Q: The target is a CARD domain-containing protein from Branchiostoma, possibly a single domain of it: MSNQRTQNRVRSTTAPGGIPWDKEFLRKYRVELRDGMTPITLKLVLDKLMAFKVLTDEEEDLILNDGKTRKDKIRNLLDILPSKGQGAIARFKTALAQVDEPSSQLVKNLDAMEAETSLR

The starting nanobody, numbered sequentially, is: QVQLQESGGGLVQAGGSLRLSCAASERIEWFFALGWFRQAPGREREFLAQINVDTDSTYYAESVKDRTTISRDNAKNTVYLEMNNLNADDTGIYFCAASYESDLLRPGTKLYWGQGTQVTVSS

Computed backbone of the complex, before any changes:
Amino acid sequence: MSNQRTQNRVRSTTAPGGIPWDKEFLRKYRVELRDGMTPITLKLVLDKLMAFKVLTDEEEDLILNDGKTRKDKIRNLLDILPSKGQGAIARFKTALAQVDEPSSQLVKNLDAMEAETSLR
Amino acid sequence: QVQLQESGGGLVQAGGSLRLSCAASERIEWFFALGWFRQAPGREREFLAQINVDTDSTYYAESVKDRTTISRDNAKNTVYLEMNNLNADDTGIYFCAASYESDLLRPGTKLYWGQGTQVTVSS
């Protein structure tokens, strides 16, 4: 049975979506992001960001080579992303949500925390 | 933050065609969806067409579906709207829109808008 009535309705259906992350989000949840990404997660996220041309080869090298620890490398990534703009941060969220289940859960948890905070 | 710039508007004769361009200040691959709306004087903004960036799936408002095509060129950071067989009801300001997270018409979606380009159809 089709709901083809009137045309004030568009053809696209809708579903709940997350709120786009922005640079204030990255600042607010910096510790959670830093502590929640594993070494494998970081590598896979960087690969996706390179594929979308969010990062250059030089930027990836700086992220990986300038930090001694995983957490330092993640800090480097989180420092670069805001300067790239809203779309780069959106692609980071998408990449993080896609690379493995723990990271997908991290994204869901942070979205839930932000939504709860915004309601207050 | 992101800037969208429409071009290609102007005066068009009834029965004619238009081709609008929307240049983005970021790579269009970084969006979830891009599309087009229009607004006639004194009326609400009306959805026309959308393209999903990752799948190239397209979706059109029923009223324009048979004469409208949305397309993109990633190398030029540009999304296009072609519309044929124009009539006076097509007169209005045409806006490019983009989203990062969901379809353009999904309730709650944050939309980013261009400034608009005027299209006027003369009879």

A: All structures and binding outcomes here are computed, not measured.

Q: What does the first trial, Trp30Tyr, Tyr100Phe and Lys110Tyr in the nanobody, do?

A: Predicted affinity decreases sharply, and no reliable pose emerges. In the starting design, CDR1's Trp30 hydrogen-bonds to the target's Phe52 backbone and lies against Lys53, Val54, Gly87, Ala88 and Arg91. CDR3's Tyr100 rests on target Gln86, Gly87 and Ala90, while Lys110 only grazes Pro20. Altering both aromatics may loosen that patch. The start remains the running best.

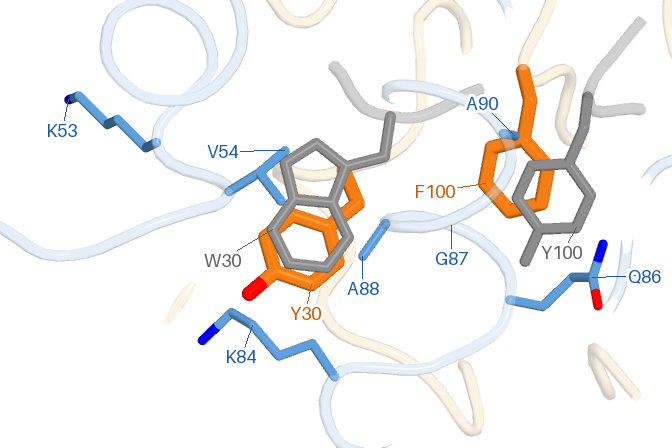
Trp30Tyr and Tyr100Phe near target Lys53, Val54 and Gly87, with old side chains gray, new ones orange and target residues blue. These views use one predicted model apiece and draw its polar contacts as dashes; the text counts only contacts that most of the models share.

Q: What about Trp30Phe, Val53Gly and Tyr59Phe?

A: These are predicted to impair binding severely, leaving the pose uncertain. Phenylalanine lacks tryptophan's hydrogen-bonding ring NH. CDR2 also changes at Val53, which brushes target Arg91, and Tyr59, which leans on target Arg11.

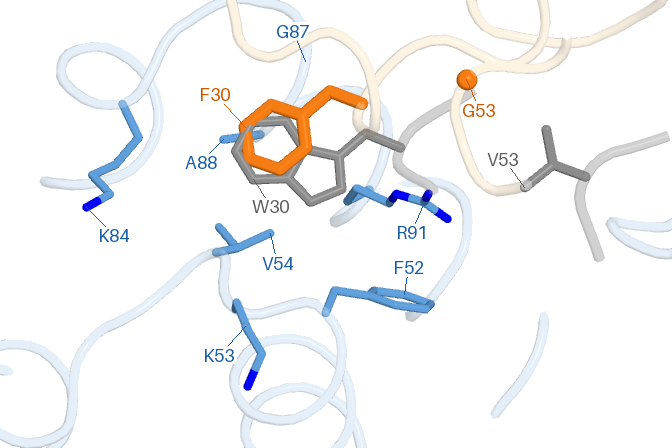
Trp30Phe and Val53Gly near target Phe52, Val54 and Arg91.

Q: And Arg27Gly, Val53Gln and Tyr59Leu?

A: Predicted affinity is far lower, with no dependable pose. CDR1's Arg27 lies against target Lys53 despite their like charges. Glycine removes that side chain, and leucine removes the ring beside target Arg11, so lost packing may outweigh any relief from repulsion.

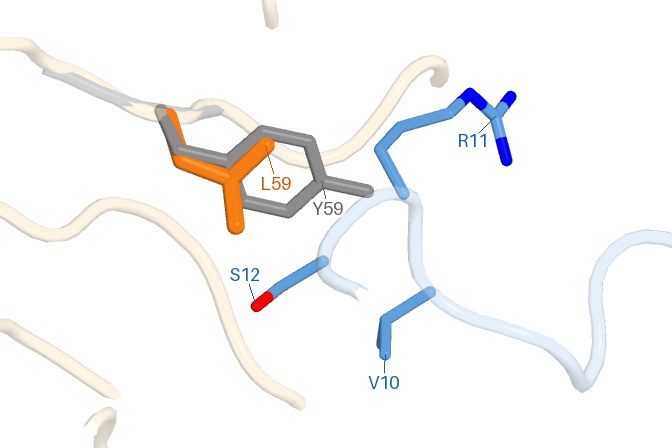
Tyr59Leu, overlaid on the earlier pose, near target Val10, Arg11 and Ser12.

Q: How do Trp30Glu, Tyr59Gln and Glu101Leu fare?

A: Predicted affinity decreases steeply, and the binder cannot be placed reliably. Two packing rings give way to polar chains, and leucine cannot reproduce the salt bridge from CDR3's Glu101 to target Lys93.

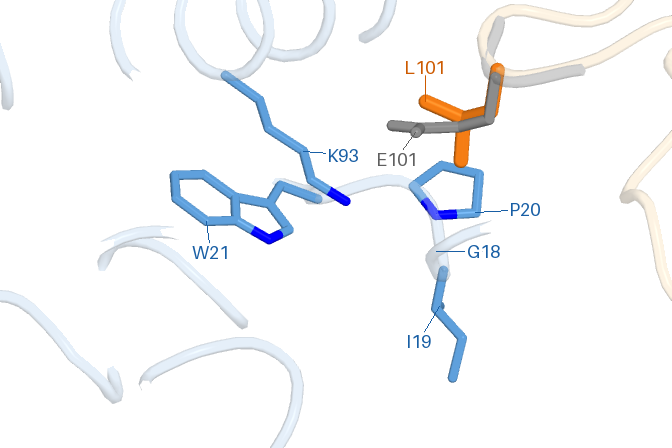
Glu101Leu, overlaid on the earlier pose, near target Pro20 and Lys93.

Q: What follows from Trp30Phe, Tyr100Phe and Asp103Asn?

A: Predicted affinity is much lower, again without a trustworthy pose. Asp103 in CDR3 only skims target Ser12 and Thr13, so the two aromatic substitutions are likelier causes.

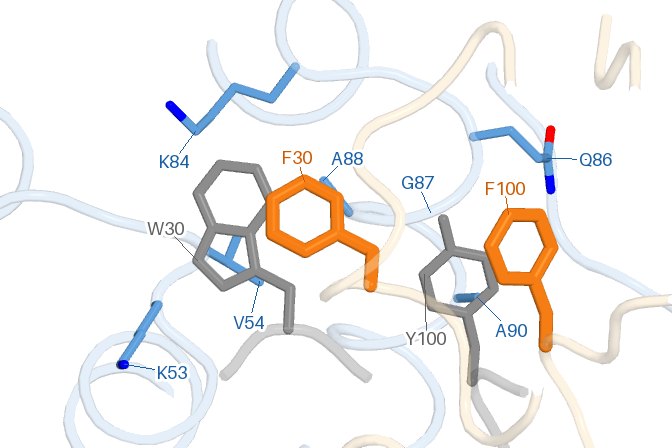
Trp30Phe and Tyr100Phe near target Val54, Gln86 and Gly87.

Q: What happens with Ser102Gly and Lys110Glu?

A: Predicted affinity increases, and both carry forward into the running best. In CDR3, position 102 has no consistent contact before or after, and 110 still only grazes target Pro20. The pose shifts, and the binder's Arg106 loses its hydrogen bond to the target's Ala15 backbone. These contacts don't explain the gain, though added negative charge might suit this basic surface.

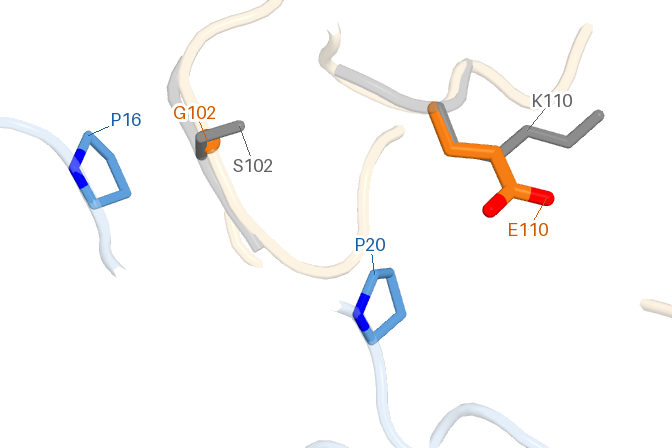
Lys110Glu and Ser102Gly near target Pro16 and Pro20, with the old binder overlaid on the new pose.

Q: How about Trp30Tyr with Pro107Asp?

A: The pair is predicted to impair binding greatly, and the pose becomes unreliable. Tyrosine may not fill Trp30's place against target Val54, Gly87, Ala88 and Arg91. Pro107 has no regular contact but could be shaping CDR3.

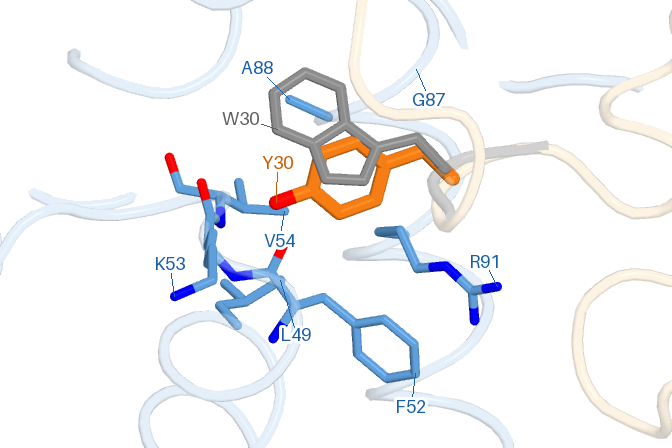
Trp30Tyr, overlaid on the earlier pose, near target Phe52, Val54 and Arg91.

Q: And Glu29Trp, Trp30Met and Gly102Leu?

A: Predicted affinity decreases heavily, with no credible pose. Glu29's backbone hydrogen-bonds to target Arg91, and a bulky ring there might disturb CDR1. Methionine offers neither Trp30's flat face nor its NH, while leucine adds bulk at a position without lasting contacts.

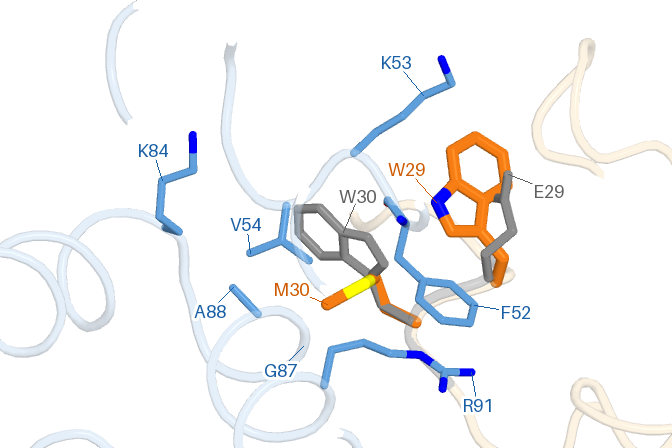
Trp30Met and Glu29Trp, overlaid on the earlier pose, near target Phe52, Lys53 and Arg91.

Q: What do Val53Ile, Glu101Asp and Gly108Arg do?

A: Predicted affinity is higher, and all three join the running best. In a shifted pose, Arg108 makes a backbone-to-backbone hydrogen bond with target Gly18, where glycine had no stable contact, and the binder's Thr109 settles against Gly18 and Pro20. Ile53 still just brushes target Arg91, and the shorter Asp101 does not hold the Lys93 salt bridge here. Better seating of CDR3 on the target loop plausibly outweighs that loss.

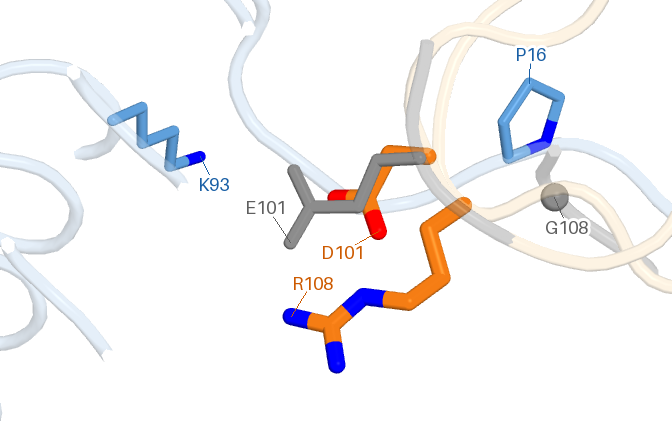
Gly108Arg and Glu101Asp near target Pro16 and Lys93, with the old binder overlaid on the new pose.

Q: What about Arg27Lys, Asp101Asn and Thr109Glu?

A: There is a large decrease in predicted affinity. The pose shifts, Lys27 scarcely reaches target Lys53, and the uncharged Asn101 only skims target Gly18. Glu109 keeps threonine's contact with Pro20 but loses Gly18, and Arg108's backbone bond disappears. This suggests that the fit against that loop matters.

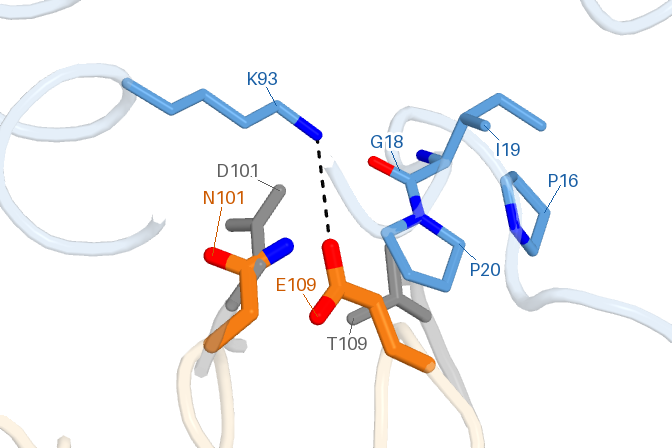
Thr109Glu and Asp101Asn near target Gly18, Pro20 and Lys93.

Q: How does Asn52Asp with Tyr100Phe turn out?

A: Predicted affinity is far lower. CDR2's position 52 has no persistent contact either way, and Phe100 covers target Gln86, Gly87 and Ala90 as tyrosine does. The shifted pose even adds packing from the binder's Glu26 and Asp54, so the contacts leave the loss unexplained.

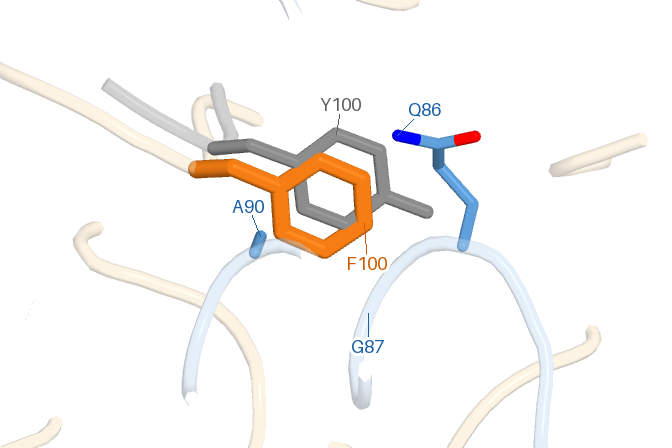
Tyr100Phe near target Gln86, Gly87 and Ala90.

Q: And Phe31Leu with Arg108His?

A: They are predicted to impair binding substantially, and the binder adopts a different pose. Position 31 loses its backbone hydrogen bond to target Arg91, and 108 loses its bond to Gly18. Since both bonds use the main chain, the original side chains may help by positioning their loops.

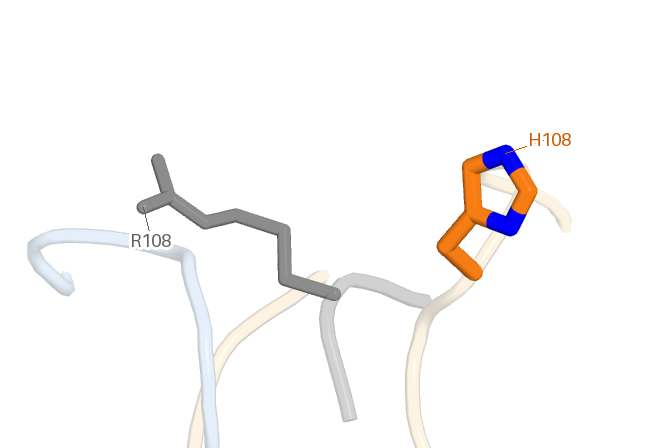
Arg108His, with the old binder overlaid on the new pose and no target residue close enough to draw.

Q: What comes of Trp30Tyr, Tyr100Phe and Thr109Val?

A: Predicted affinity decreases sharply, and no convincing pose forms. Valine is close in shape to the threonine lying on target Gly18 and Pro20, so suspicion falls more on the recurring aromatic substitutions.

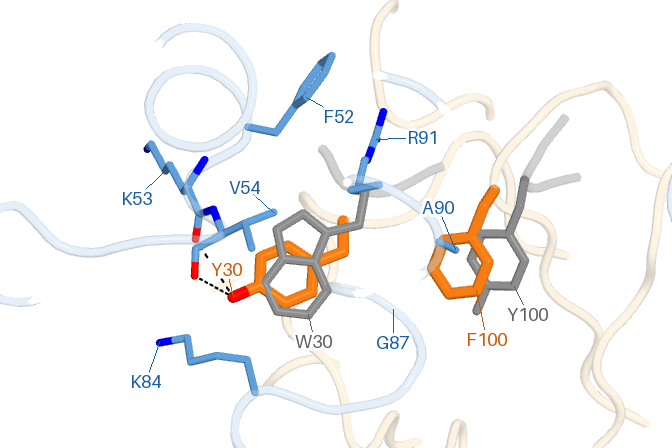
Trp30Tyr and Tyr100Phe near target Phe52, Gly87 and Ala90.

Q: How about Arg27Lys with Glu110Gly?

A: Predicted affinity is lower. Lys27 again makes only glancing contact with target Lys53, and Trp30 trades packing on that residue for a hydrogen bond to its backbone. The binder's Glu29 and Thr109 gain packing, while 110 grazes target Pro16 either way. Losing arginine's packing or glutamate's charge could be responsible.

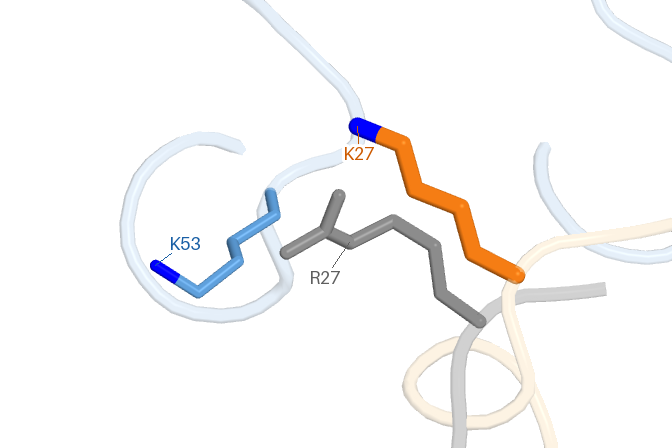
Arg27Lys beside target Lys53.

Q: What do Phe32Lys, Leu34Val and Thr55Glu do?

A: They are predicted to improve binding, and all are kept. CDR1's Lys32 lies against target Thr94, where phenylalanine had no sustained contact, perhaps because a long, flexible chain reaches more easily. Positions 34 and 55 remain without steady contacts, while framework Ala61 gains packing on target Asn8. No single substitution can be credited.

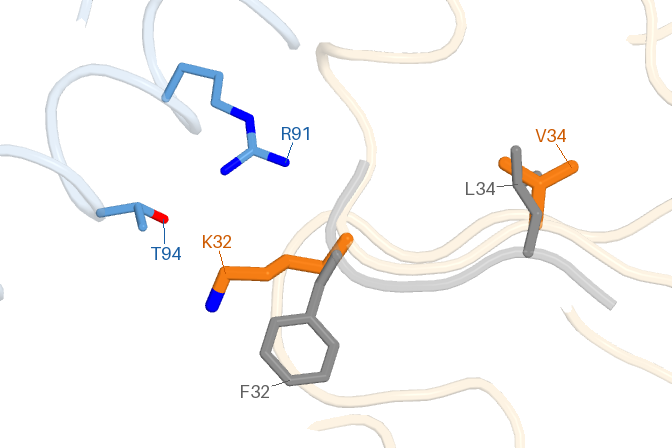
Phe32Lys and Leu34Val near target Arg91 and Thr94.

Q: And Asp54Glu with Tyr100Phe?

A: Predicted affinity is much lower. Glu54 keeps aspartate's salt bridge to target Arg91 and adds packing there and on Phe52, while Phe100 keeps tyrosine's partners. However, framework Phe47 and Ala61 lose their contacts with target Asn8, so local gains may come at a distant cost.

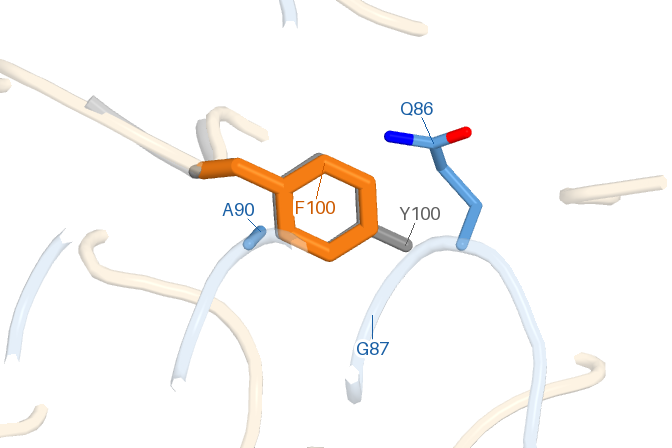
Tyr100Phe beside target Gln86, Gly87 and Ala90.

Q: What happens with Trp30Arg and Asp54Tyr?

A: The pair is predicted to impair binding severely, with no reliable pose. Tyrosine cannot form Asp54's salt bridge to target Arg91, and arginine would bring positive charge near target Lys53 and Arg91, where Trp30 packs.

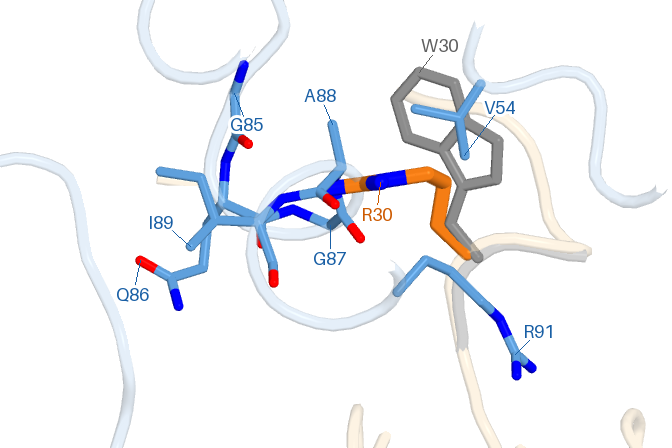
Trp30Arg, overlaid on the earlier pose, near target Val54, Gly87 and Arg91.

Q: Which design is best overall?

A: The one combining Phe32Lys, Leu34Val, Val53Ile, Thr55Glu, Glu101Asp, Ser102Gly, Gly108Arg and Lys110Glu. Its predicted affinity is far higher than the start's, and its interface is confidently modelled: QVQLQESGGGLVQAGGSLRLSCAASERIEWFKAVGWFRQAPGREREFLAQINIDEDSTYYAESVKDRTTISRDNAKNTVYLEMNNLNADDTGIYFCAASYDGDLLRPRTELYWGQGTQVTVSS

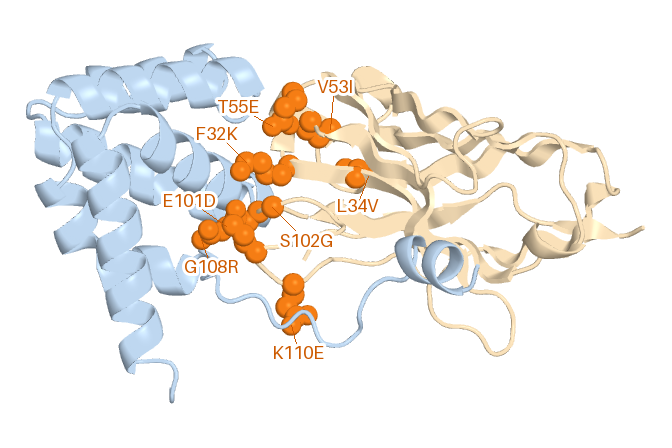
The final complex, with the target pale blue, the binder pale orange and side chains that differ from the start as orange spheres.

Q: What does this target want from a binder?

A: The predictions favor tryptophan at binder position 30, hydrogen-bonding to the target's Phe52 backbone and packing around Val54 and Gly87, with Tyr100 covering Gln86, Gly87 and Ala90. They favor acids facing basic target residues: in the final model, Asp54 pairs with Arg91, Glu44 with Arg9, and Asp101 does reach Lys93.

Backbone hydrogen bonds also carry the interface, from the binder's Glu29 and Phe31 to target Arg91 and from Arg108 to Gly18. Compact Thr109 fits target Gly18 and Pro20, long-chained Arg27 and Lys32 lie on Lys53 and Thr94, and the framework holds Asn8 and Val10.

The predictions argue against replacing Trp30, Tyr100, Arg27 or Asp54, even conservatively, although each was only changed alongside other positions. The gains come from combinations that mostly alter residues with little contact and leave those anchors in place.